The target is the DUF1108 family protein from Staphylococcus aureus.

Target sequence: MLIETIATGSSGFNVDGFDFQLRVKKRAYSVEIVVLDHEGNSIDGLLVSDENDLYTALDILKQSIYEWIENNTDEQDRLINLVMKW

Starting antibody Fv, with heavy (HC) and light (LC) chains each numbered sequentially: VH: EVQLVESGAEVKKPGSSVKVSCKASGGSLGDFGITWVRQAPGQGLEWVGGFIPIDDTANYAQKFQGRVTITADESTSTAYMELTSLTSEDTAVYYCARTFGDGYWYFDPWGQGTLVTVSS VL: DIQLTQSPSSLSASVGDRVTITCQASQDINTGLNWYQQKPGKAPNLLIYDASIRLTGVPSRFRGSGSGTDFTFTISSLQPEDIATYYCQQFNSLPPTFGQGTRLEIK

Modelled complex:
């Protein structure tokens, strides 16, 4: 028996020149928040079952994105992206 | 934040019954279910049964069917598990845990556990 | 009933090591698998929900993956406080069932 999803939202965004997707699933008693890379692979996901933890969960996912960039992108590409911000 | 507090340890003789309570605070039993999981000394986790809010009946593991009764009192936010015809094989820590009847049986949070010792 | 078999049953590892625990289901359970940590003398704690989603507040070194019958739980850099027994639990079909547990110790 599966938890029925009440609502689903998805939004693309960019961090330091790299594309990500945020997927949100509202459940009866919780919210699932998943960050995906540009190929649709899950980078990290959190279950939020207390509304007071929502901002904490978003901060944690933000850190996971920076760690993913450090571990999964070429230093040359990161430097190029920084220069393109000029 | 939901918290679950269980009743104190029990020492029972074979053939008797035990009723363990699990009081919820920070939430209402009308909003979530309670499951019971036991753990014999040095052993793994074993599901005993639970109440799912969407269902209007409790569910029990087959090995406990006929010996266990799980009830809830929403007015006191307290769930109960009664196990009858106790034997020494029923010696275990009995945990209650919050669960949801919206399609998943995941257990969070857990009570602190109630040690039930069955000896002559 | 769906049987879950964890491997290994116990292991020792050093602080900083990558630790991998597997759980194999006797039939396809999609992603319906959870991971729990139980420290000595304490109640279990849910770490990973639905194969790969961490509970908020669970450190990022804990990760889960898999679907179908083969699931993996990984600690990327073992810490001293991670001494515990780890259990998988399926909830794809009633009754919910647990793996036999994996005891993790520090060398």
């Amino acid at each position: 028996m599966l938890i029925e999803t009440i609502a689903t939202g998805s939004s693309g965004f960019n961090v330091d020149g790299f594309d990500f997707q945020l997927r949100v699933k509202k459940r009866a008693y919780s919210v699932e928040i998943v960050v995906l890379d540009h190929e649709g692979n899950s980078i990290d996901g959190l279950l939020v079952s207390d509304e007071n933890d929502l901002y904490t969960a978003l901060d944690i996912l933000k850190q996971s994105i920076y760690e993913w960039i450090e571990n999964n992108t070429d230093e040359q590409d990161r430097l190029i992206n920084l220069v393109m911000k000029w | 934040e939901v918290q679950l507090v269980e009743s104190g340890a029990e020492v029972k003789k074979p053939g008797s019954s035990v009723k363990v309570s699990c009081k919820a605070s920070g939430g209402s039993l009308g909003d979530f279910g309670i499951t019971w999981v036991r753990q014999a000394p040095g052993q793994g986790l074993e599901w005993v049964g639970g109440f799912i809010p969407i269902d209007d009946t409790a569910n029990y593991a087959q090995k406990f069917q006929g010996r266990v009764t799980i009830t809830a009192d929403e007015s006191t936010s307290t769930a109960y598990m009664e196990l009858t015809s106790l034997t020494s094989e029923d010696t275990a820590v009995y945990y209650c845990a919050r669960t949801f009847g919206d399609g998943y049986w995941y257990f969070d949070p857990w009570g602190q556990g109630t040690l039930v010792t069955v000896s002559s | 009933d769906i049987q879950l078999t964890q491997s290994p049953s116990s292991l020792s590892a050093s602080v900083g090591d990558r630790v991998t625990i597997t759980c194999q289901a006797s039939q396809d359970i999609n992603t319906g698998l959870n991971w729990y940590q139980q420290k000595p003398g304490k109640a279990p704690n849910l770490l990973i929900y639905d194969a790969s989603i961490r509970l908020t507040g669970v450190p990022s070194r804990f990760r889960g993956s898999g679907s179908g019958t083969d699931f993996t739980f990984t600690i990327s850099s073992l810490q001293p406080e991670d001494i515990a027994t780890y259990y998988c639990q399926q909830f794809n079909s009633l009754p919910p069932t647990f793996g036999q547990g994996t005891r993790l110790e520090i060398k």

All structures and binding effects described here are computational predictions, and none comes from experimental measurement.

The first design, built from the starting antibody, carries tyrosine in place of HC Asp102 and is predicted to be the weaker binder. The aspartate, in CDR-H3, only grazes target Leu2, Ile3, Glu4 and Tyr29. With tyrosine the complex cannot be placed reliably, so the contacts leave the loss unexplained. The starting antibody remains the current lead.

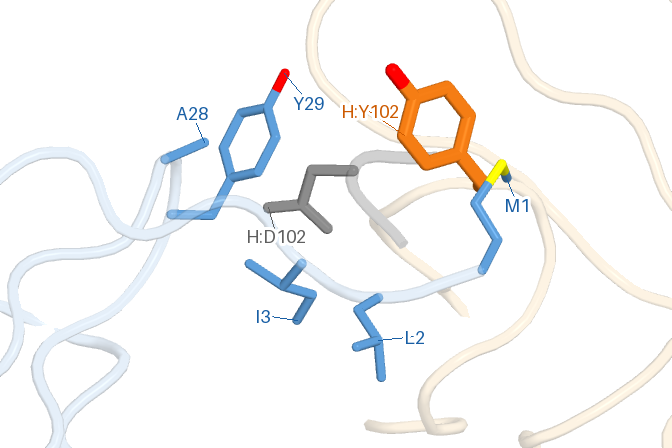
Tyrosine (orange) in place of HC Asp102 (gray), overlaid on the earlier pose, with target Met1, Leu2, Ile3, Ala28 and Tyr29 in blue. Dashes in these pictures mark polar contacts in a single prediction; only those that persist from model to model count as bonds in the text.

Per the model, leucine in place of LC Arg54 probably impairs recognition of the target. This CDR-L2 arginine forms a salt bridge with target Asp44, rests against Leu46, and makes backbone-to-backbone hydrogen bonds with Gly45 and Leu47. The variant has no dependable pose. Leucine can offer hydrophobic packing but no charge, which suggests that the salt bridge matters.

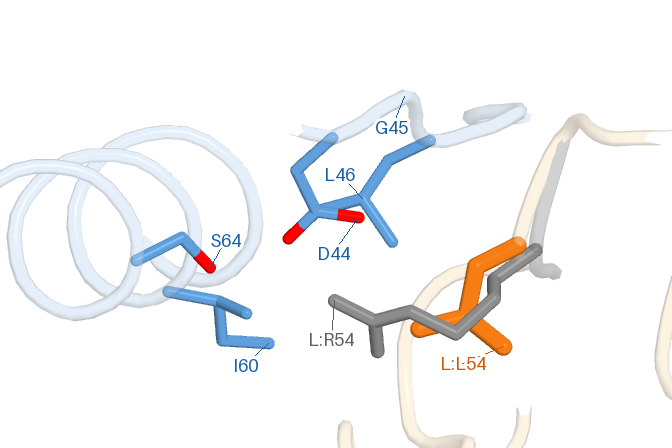
Leucine in place of LC Arg54, overlaid on the earlier pose, beside target Asp44, Gly45 and Leu46.

Were the binder to take on phenylalanine in place of LC Tyr49, the predicted result would be improved binding. The framework tyrosine hydrogen-bonds to target Glu32 and packs against Glu32 and Leu47, whereas phenylalanine keeps only the Leu47 contact. The hydroxyl appears dispensable, although the contacts do not show why removing it helps. This design becomes the current lead.

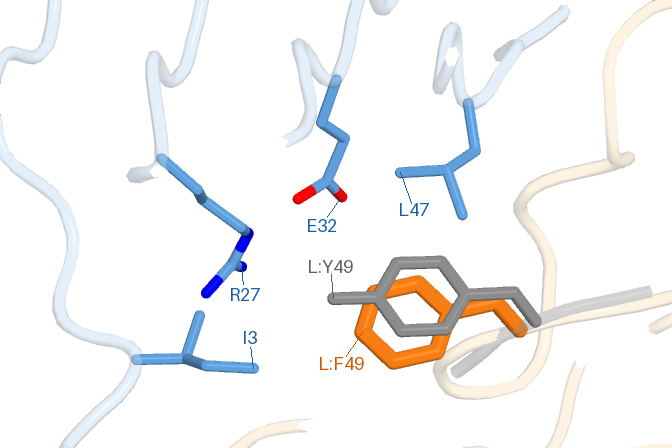
Phenylalanine in place of LC Tyr49, with target Ile3, Arg27, Glu32 and Leu47.

Built from this lead, a design with phenylalanine in place of HC Tyr106 is computed to bind more weakly. Both rings lie against target Leu47 from their position in CDR-H3, so no change in contact accounts for the difference. The lead is unchanged.

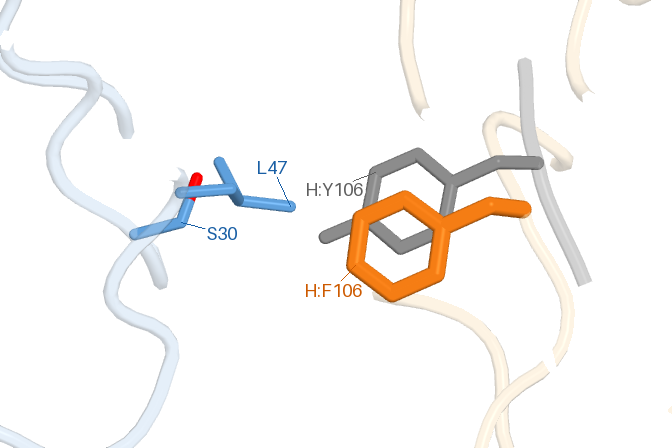
Phenylalanine in place of HC Tyr106, next to target Ser30 and Leu47.

According to the model, tyrosine in place of HC Asp102, now alongside LC Phe49, severely impairs recognition. In this lead the aspartate just brushes target Met1 and Leu2, and the tyrosine variant again lacks a well-defined pose. Such marginal contacts cannot explain so large an effect, and an influence on the shape of the loop is only a possibility.

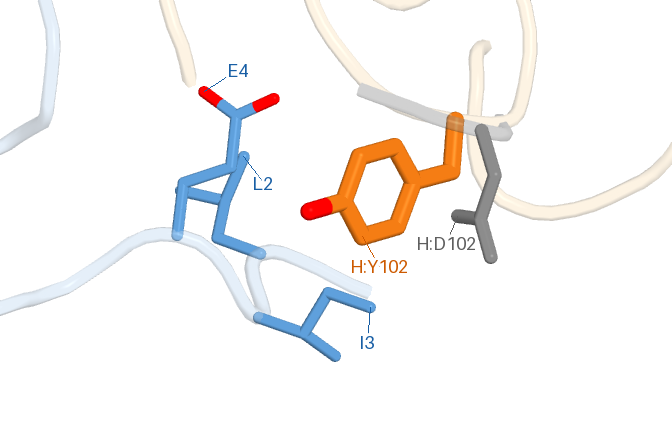
Tyrosine in place of HC Asp102, with target Leu2, Ile3 and Glu4.

With asparagine in place of LC Arg54, the expected result is a large loss of binding. Arginine engages the target strand from Asp44 to Leu47, while the variant settles into no trustworthy arrangement. Asparagine is polar but short and neutral, so it is probably a poor stand-in for a side chain that both lies along target Leu46 and pairs with the Asp44 carboxylate.

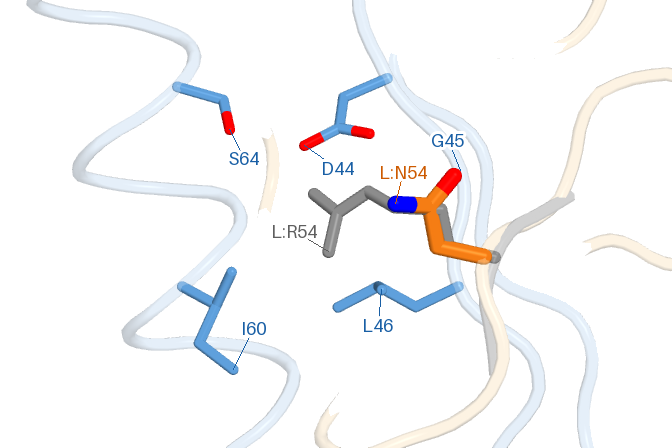
Asparagine in place of LC Arg54, superposed on the earlier pose, near target Asp44, Gly45 and Leu46.

A design with glutamate in place of HC Phe100 is modelled as a stronger binder than the current lead. The CDR-H3 phenylalanine simply packs against target Tyr29. Glutamate retains that packing and adds hydrogen bonds to the Tyr29 backbone and to Ser30, suggesting that this target loop rewards a hydrogen-bond acceptor.

The pose also shifts. HC Phe32 now meets target Tyr29 and LC Phe49 meets target Arg27, while HC Trp105 leaves target Ile3 and LC Arg63 loses its hydrogen bond to the target Ile43 backbone. The substitution is carried forward.

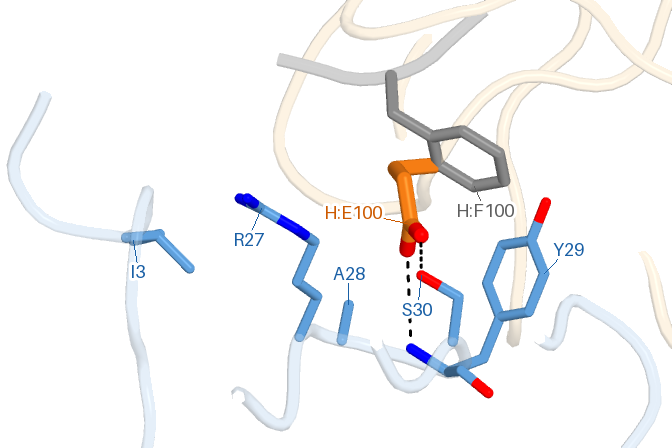
Glutamate in place of HC Phe100, with target Arg27, Ala28, Tyr29 and Ser30.

The model indicates that glycine in place of HC Glu100 probably weakens recognition. Without a side chain, the position gives up its hydrogen bonds to target Tyr29 and Ser30 and keeps only a glancing contact with Tyr29. The benefit of glutamate therefore seems to come from its own interactions, beyond the mere removal of a bulky ring.

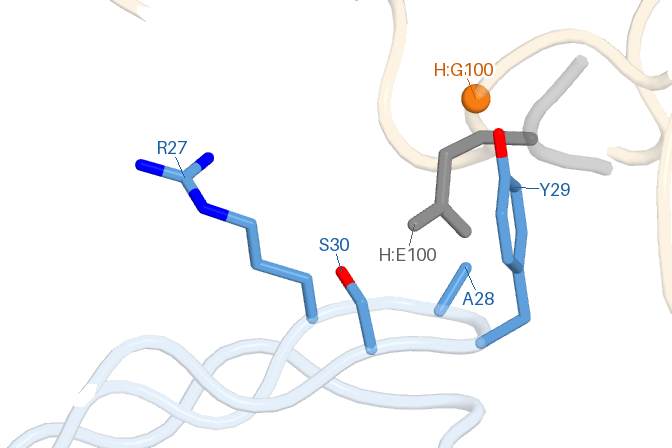
Glycine in place of HC Glu100, beside target Arg27 through Ser30.

Were the lead to carry tryptophan in place of LC Phe49, predicted binding would be about the same. The indole keeps the packing against target Leu47 and exchanges the Arg27 contact for a hydrogen bond to Glu32. Elsewhere, HC Arg98 and HC Asp108 gain hydrogen bonds to target Ser49, while HC Glu100 loses its bond to the target Tyr29 backbone. These changes may offset one another, and phenylalanine is retained.

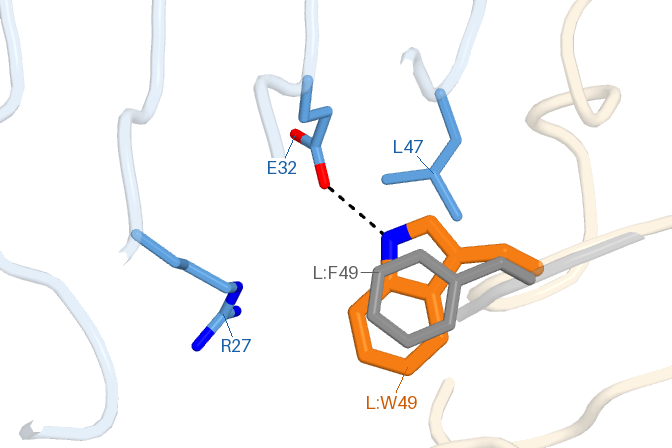
Tryptophan in place of LC Phe49, with target Arg27, Glu32 and Leu47.

The design with phenylalanine in place of LC Arg54 is predicted to be a far weaker binder than the lead. No reliable pose emerges to compare with arginine's contacts along the target strand. An aromatic ring could in principle cover target Leu46, but like leucine and asparagine it offers Asp44 no positive charge, a likely reason for the loss.

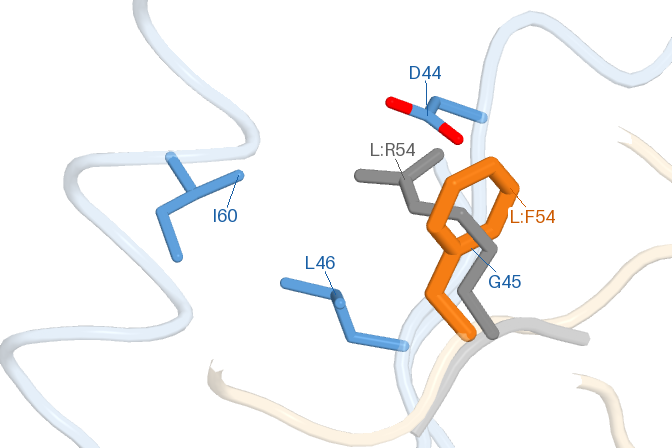
Phenylalanine in place of LC Arg54, near target Asp44, Gly45, Leu46 and Ile60.

Per the model, alanine in place of HC Tyr106 probably impairs recognition. In the current lead, the tyrosine hydrogen-bonds to target Tyr29 and lies against Leu47. Alanine makes no persistent contact with the target, presumably because a methyl group cannot span the distance that the ring covers.

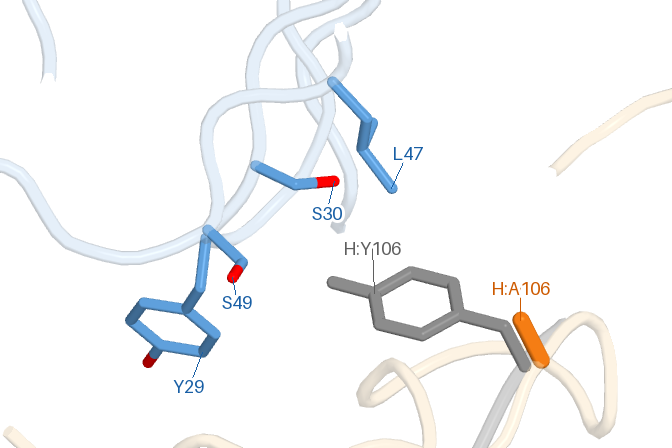
Alanine in place of HC Tyr106, with target Tyr29, Ser30, Leu47 and Ser49.

Putting threonine in place of HC Glu100 is expected to bring a loss of binding. Threonine only skims target Tyr29 and appears too short to reproduce glutamate's hydrogen bonds to the loop. The contacts of HC Phe32 with target Tyr29 and of LC Phe49 with target Arg27 also disappear. New contacts from HC Trp105 to target Ile3 and from the LC Asn92 backbone to target Met1 evidently do not compensate.

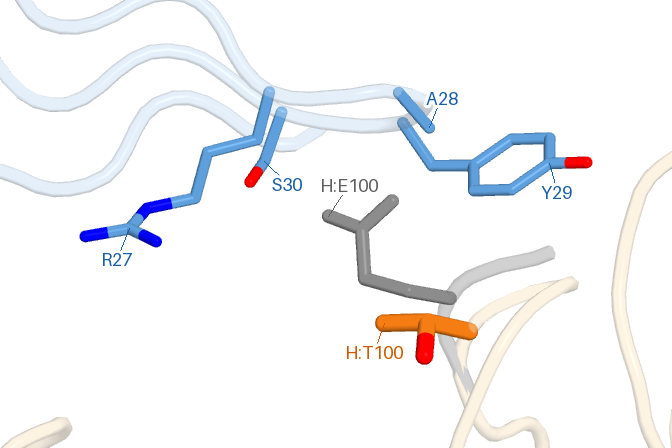
Threonine in place of HC Glu100, alongside target Arg27 through Ser30.

Built from the current lead, a design with phenylalanine in place of HC Tyr106 is predicted to be much the stronger binder. The hydrogen bond to target Tyr29 goes, and the ring now packs against Tyr29 and Ser30 as well as Leu47. HC Arg98 gains a hydrogen bond to the target Ser49 backbone, HC Glu100 meets target Ala28, and HC Asp102 meets target Thr5.

The same substitution was unfavorable earlier, in a background differing only at HC position 100. The pose adopted with HC Glu100 may let a ring without a hydroxyl seat more closely. This design becomes the current lead.

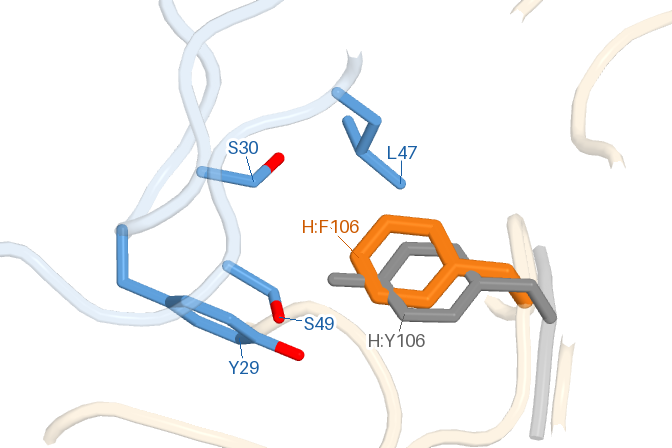
Phenylalanine in place of HC Tyr106, among target Tyr29, Ser30, Leu47 and Ser49.

In the model, tryptophan in place of HC Phe32 probably leaves recognition intact. Either aromatic side chain at this CDR-H1 position rests on target Tyr29, and the larger ring finds no additional partner. The lead keeps phenylalanine.

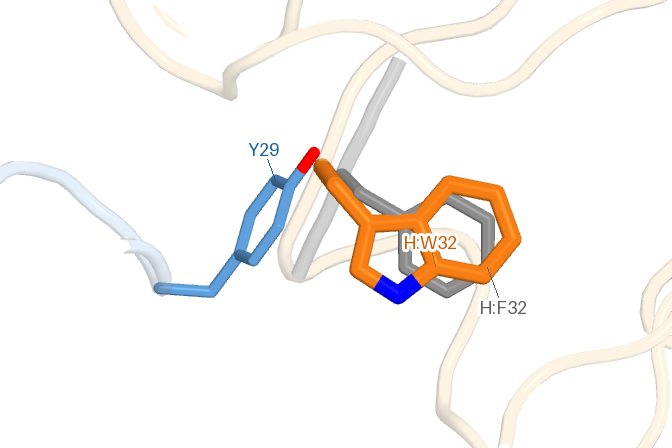
Tryptophan in place of HC Phe32, next to target Tyr29.

Were the binder to take on aspartate in place of HC Thr99, computed binding would decline. Both residues make only faint contact with target Tyr29, but their CDR-H3 neighbors are affected. HC Glu100 loses its packing against target Ala28 and its hydrogen bond to the Tyr29 backbone, and HC Trp105 parts from target Arg27. The effect thus appears indirect, perhaps through the conformation of CDR-H3.

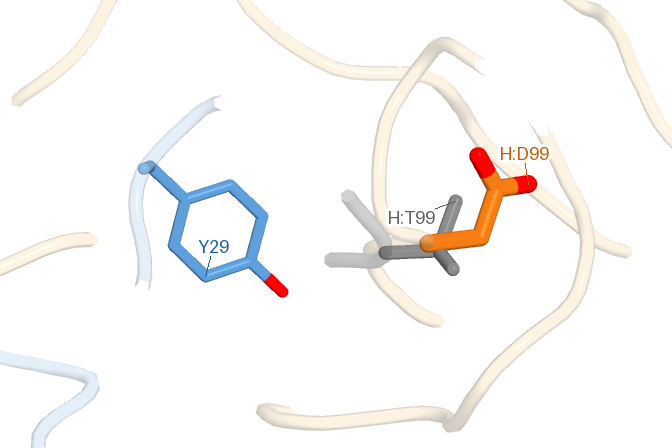
Aspartate in place of HC Thr99, with target Tyr29.

The design with leucine in place of HC Thr99 is modelled as a far weaker binder than the lead. Threonine's slight contact with target Tyr29 gives way to no lasting contact at all, and the pose moves. HC Phe32 and HC Arg98 both lose their packing against target Tyr29, and the arginine also loses its hydrogen bond to it. Together with the aspartate result, this suggests that threonine helps position the residues around it.

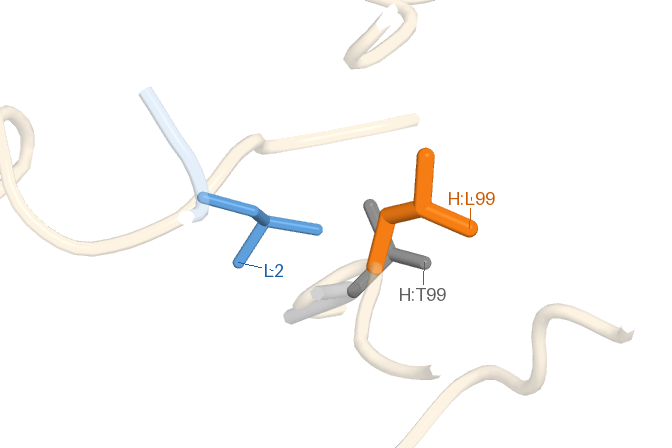
Leucine in place of HC Thr99, with the previous binder overlaid on the new pose and target Leu2 drawn.

The model indicates that valine in place of LC Arg54 probably impairs recognition. Backbone pairing with target Leu47 survives, but the Asp44 salt bridge, the Gly45 hydrogen bond and the Leu46 packing are all lost. Valine seems to lack both the reach and the charge that suit this strand, and arginine stays.

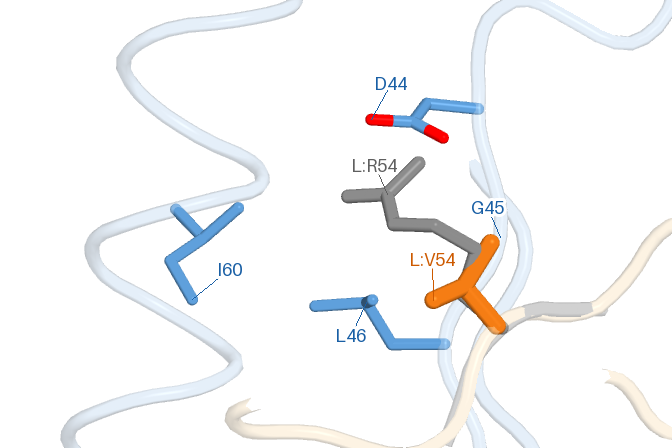
Valine in place of LC Arg54, beside target Asp44, Gly45, Leu46 and Ile60.

With histidine in place of HC Asp102, essentially no change in binding is predicted. Aspartate packs against target Thr5, whereas histidine hydrogen-bonds to Glu4 and packs against Glu4 and Ala28. HC Trp105, LC Phe49 and LC Phe91 all gain contact with target Ile3, while HC Glu100 loses contact with target Arg27. The added contacts yield no clear advantage, and the lead keeps aspartate.

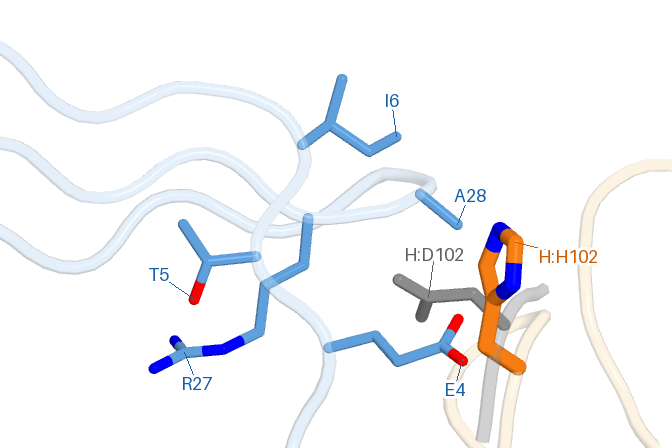
Histidine in place of HC Asp102, with target Glu4, Thr5, Ile6, Arg27 and Ala28.

The best design overall combines phenylalanine in place of LC Tyr49, glutamate in place of HC Phe100 and phenylalanine in place of HC Tyr106. It is predicted to bind far better than the starting antibody, and its interface is modelled with moderate confidence.

Final sequence: VH: EVQLVESGAEVKKPGSSVKVSCKASGGSLGDFGITWVRQAPGQGLEWVGGFIPIDDTANYAQKFQGRVTITADESTSTAYMELTSLTSEDTAVYYCARTEGDGYWFFDPWGQGTLVTVSS VL: DIQLTQSPSSLSASVGDRVTITCQASQDINTGLNWYQQKPGKAPNLLIFDASIRLTGVPSRFRGSGSGTDFTFTISSLQPEDIATYYCQQFNSLPPTFGQGTRLEIK

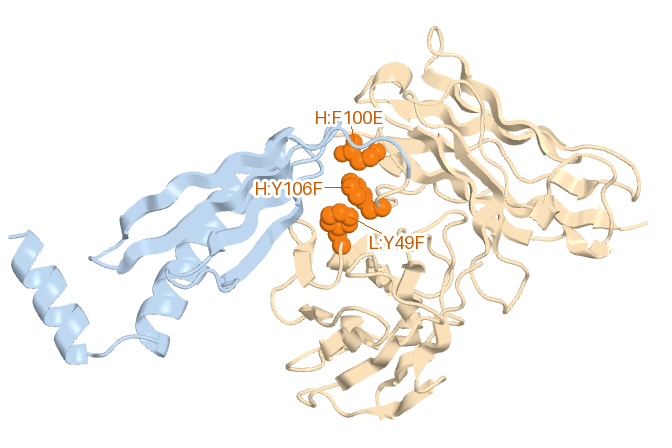
The whole final complex, with the target in pale blue, the binder in pale orange and side chains that differ from the start as orange spheres.

The predictions favor a binder that holds two parts of this target, the strand from Asp44 to Leu47 and the loop from Arg27 to Ser30. Along the strand, LC Arg54 and LC Thr56 supply backbone hydrogen bonds, and LC Arg54 and LC Arg63 form salt bridges with target Asp44. The long, positive arginine at LC position 54 is preferred over every neutral replacement tried. Target Leu47 is surrounded by hydrophobic side chains, including LC Ile53, LC Leu55 and an aromatic ring at LC position 49, where phenylalanine outperforms tyrosine and tryptophan does about as well as phenylalanine.

At the target loop, the predictions favor glutamate at HC position 100, long enough to accept hydrogen bonds from the backbone and Ser30. Phenylalanine is preferred at HC position 106, but only with that glutamate present, so a rejected substitution can merit another test after the pose changes. Either phenylalanine or tryptophan at HC position 32 serves to cover target Tyr29, alongside HC Arg98.

The changes to avoid, by these predictions, are removing the charge at LC position 54, putting small residues at HC positions 100 or 106, placing tyrosine at HC position 102, and exchanging HC Thr99 for aspartate or leucine, even though that threonine scarcely reaches the target.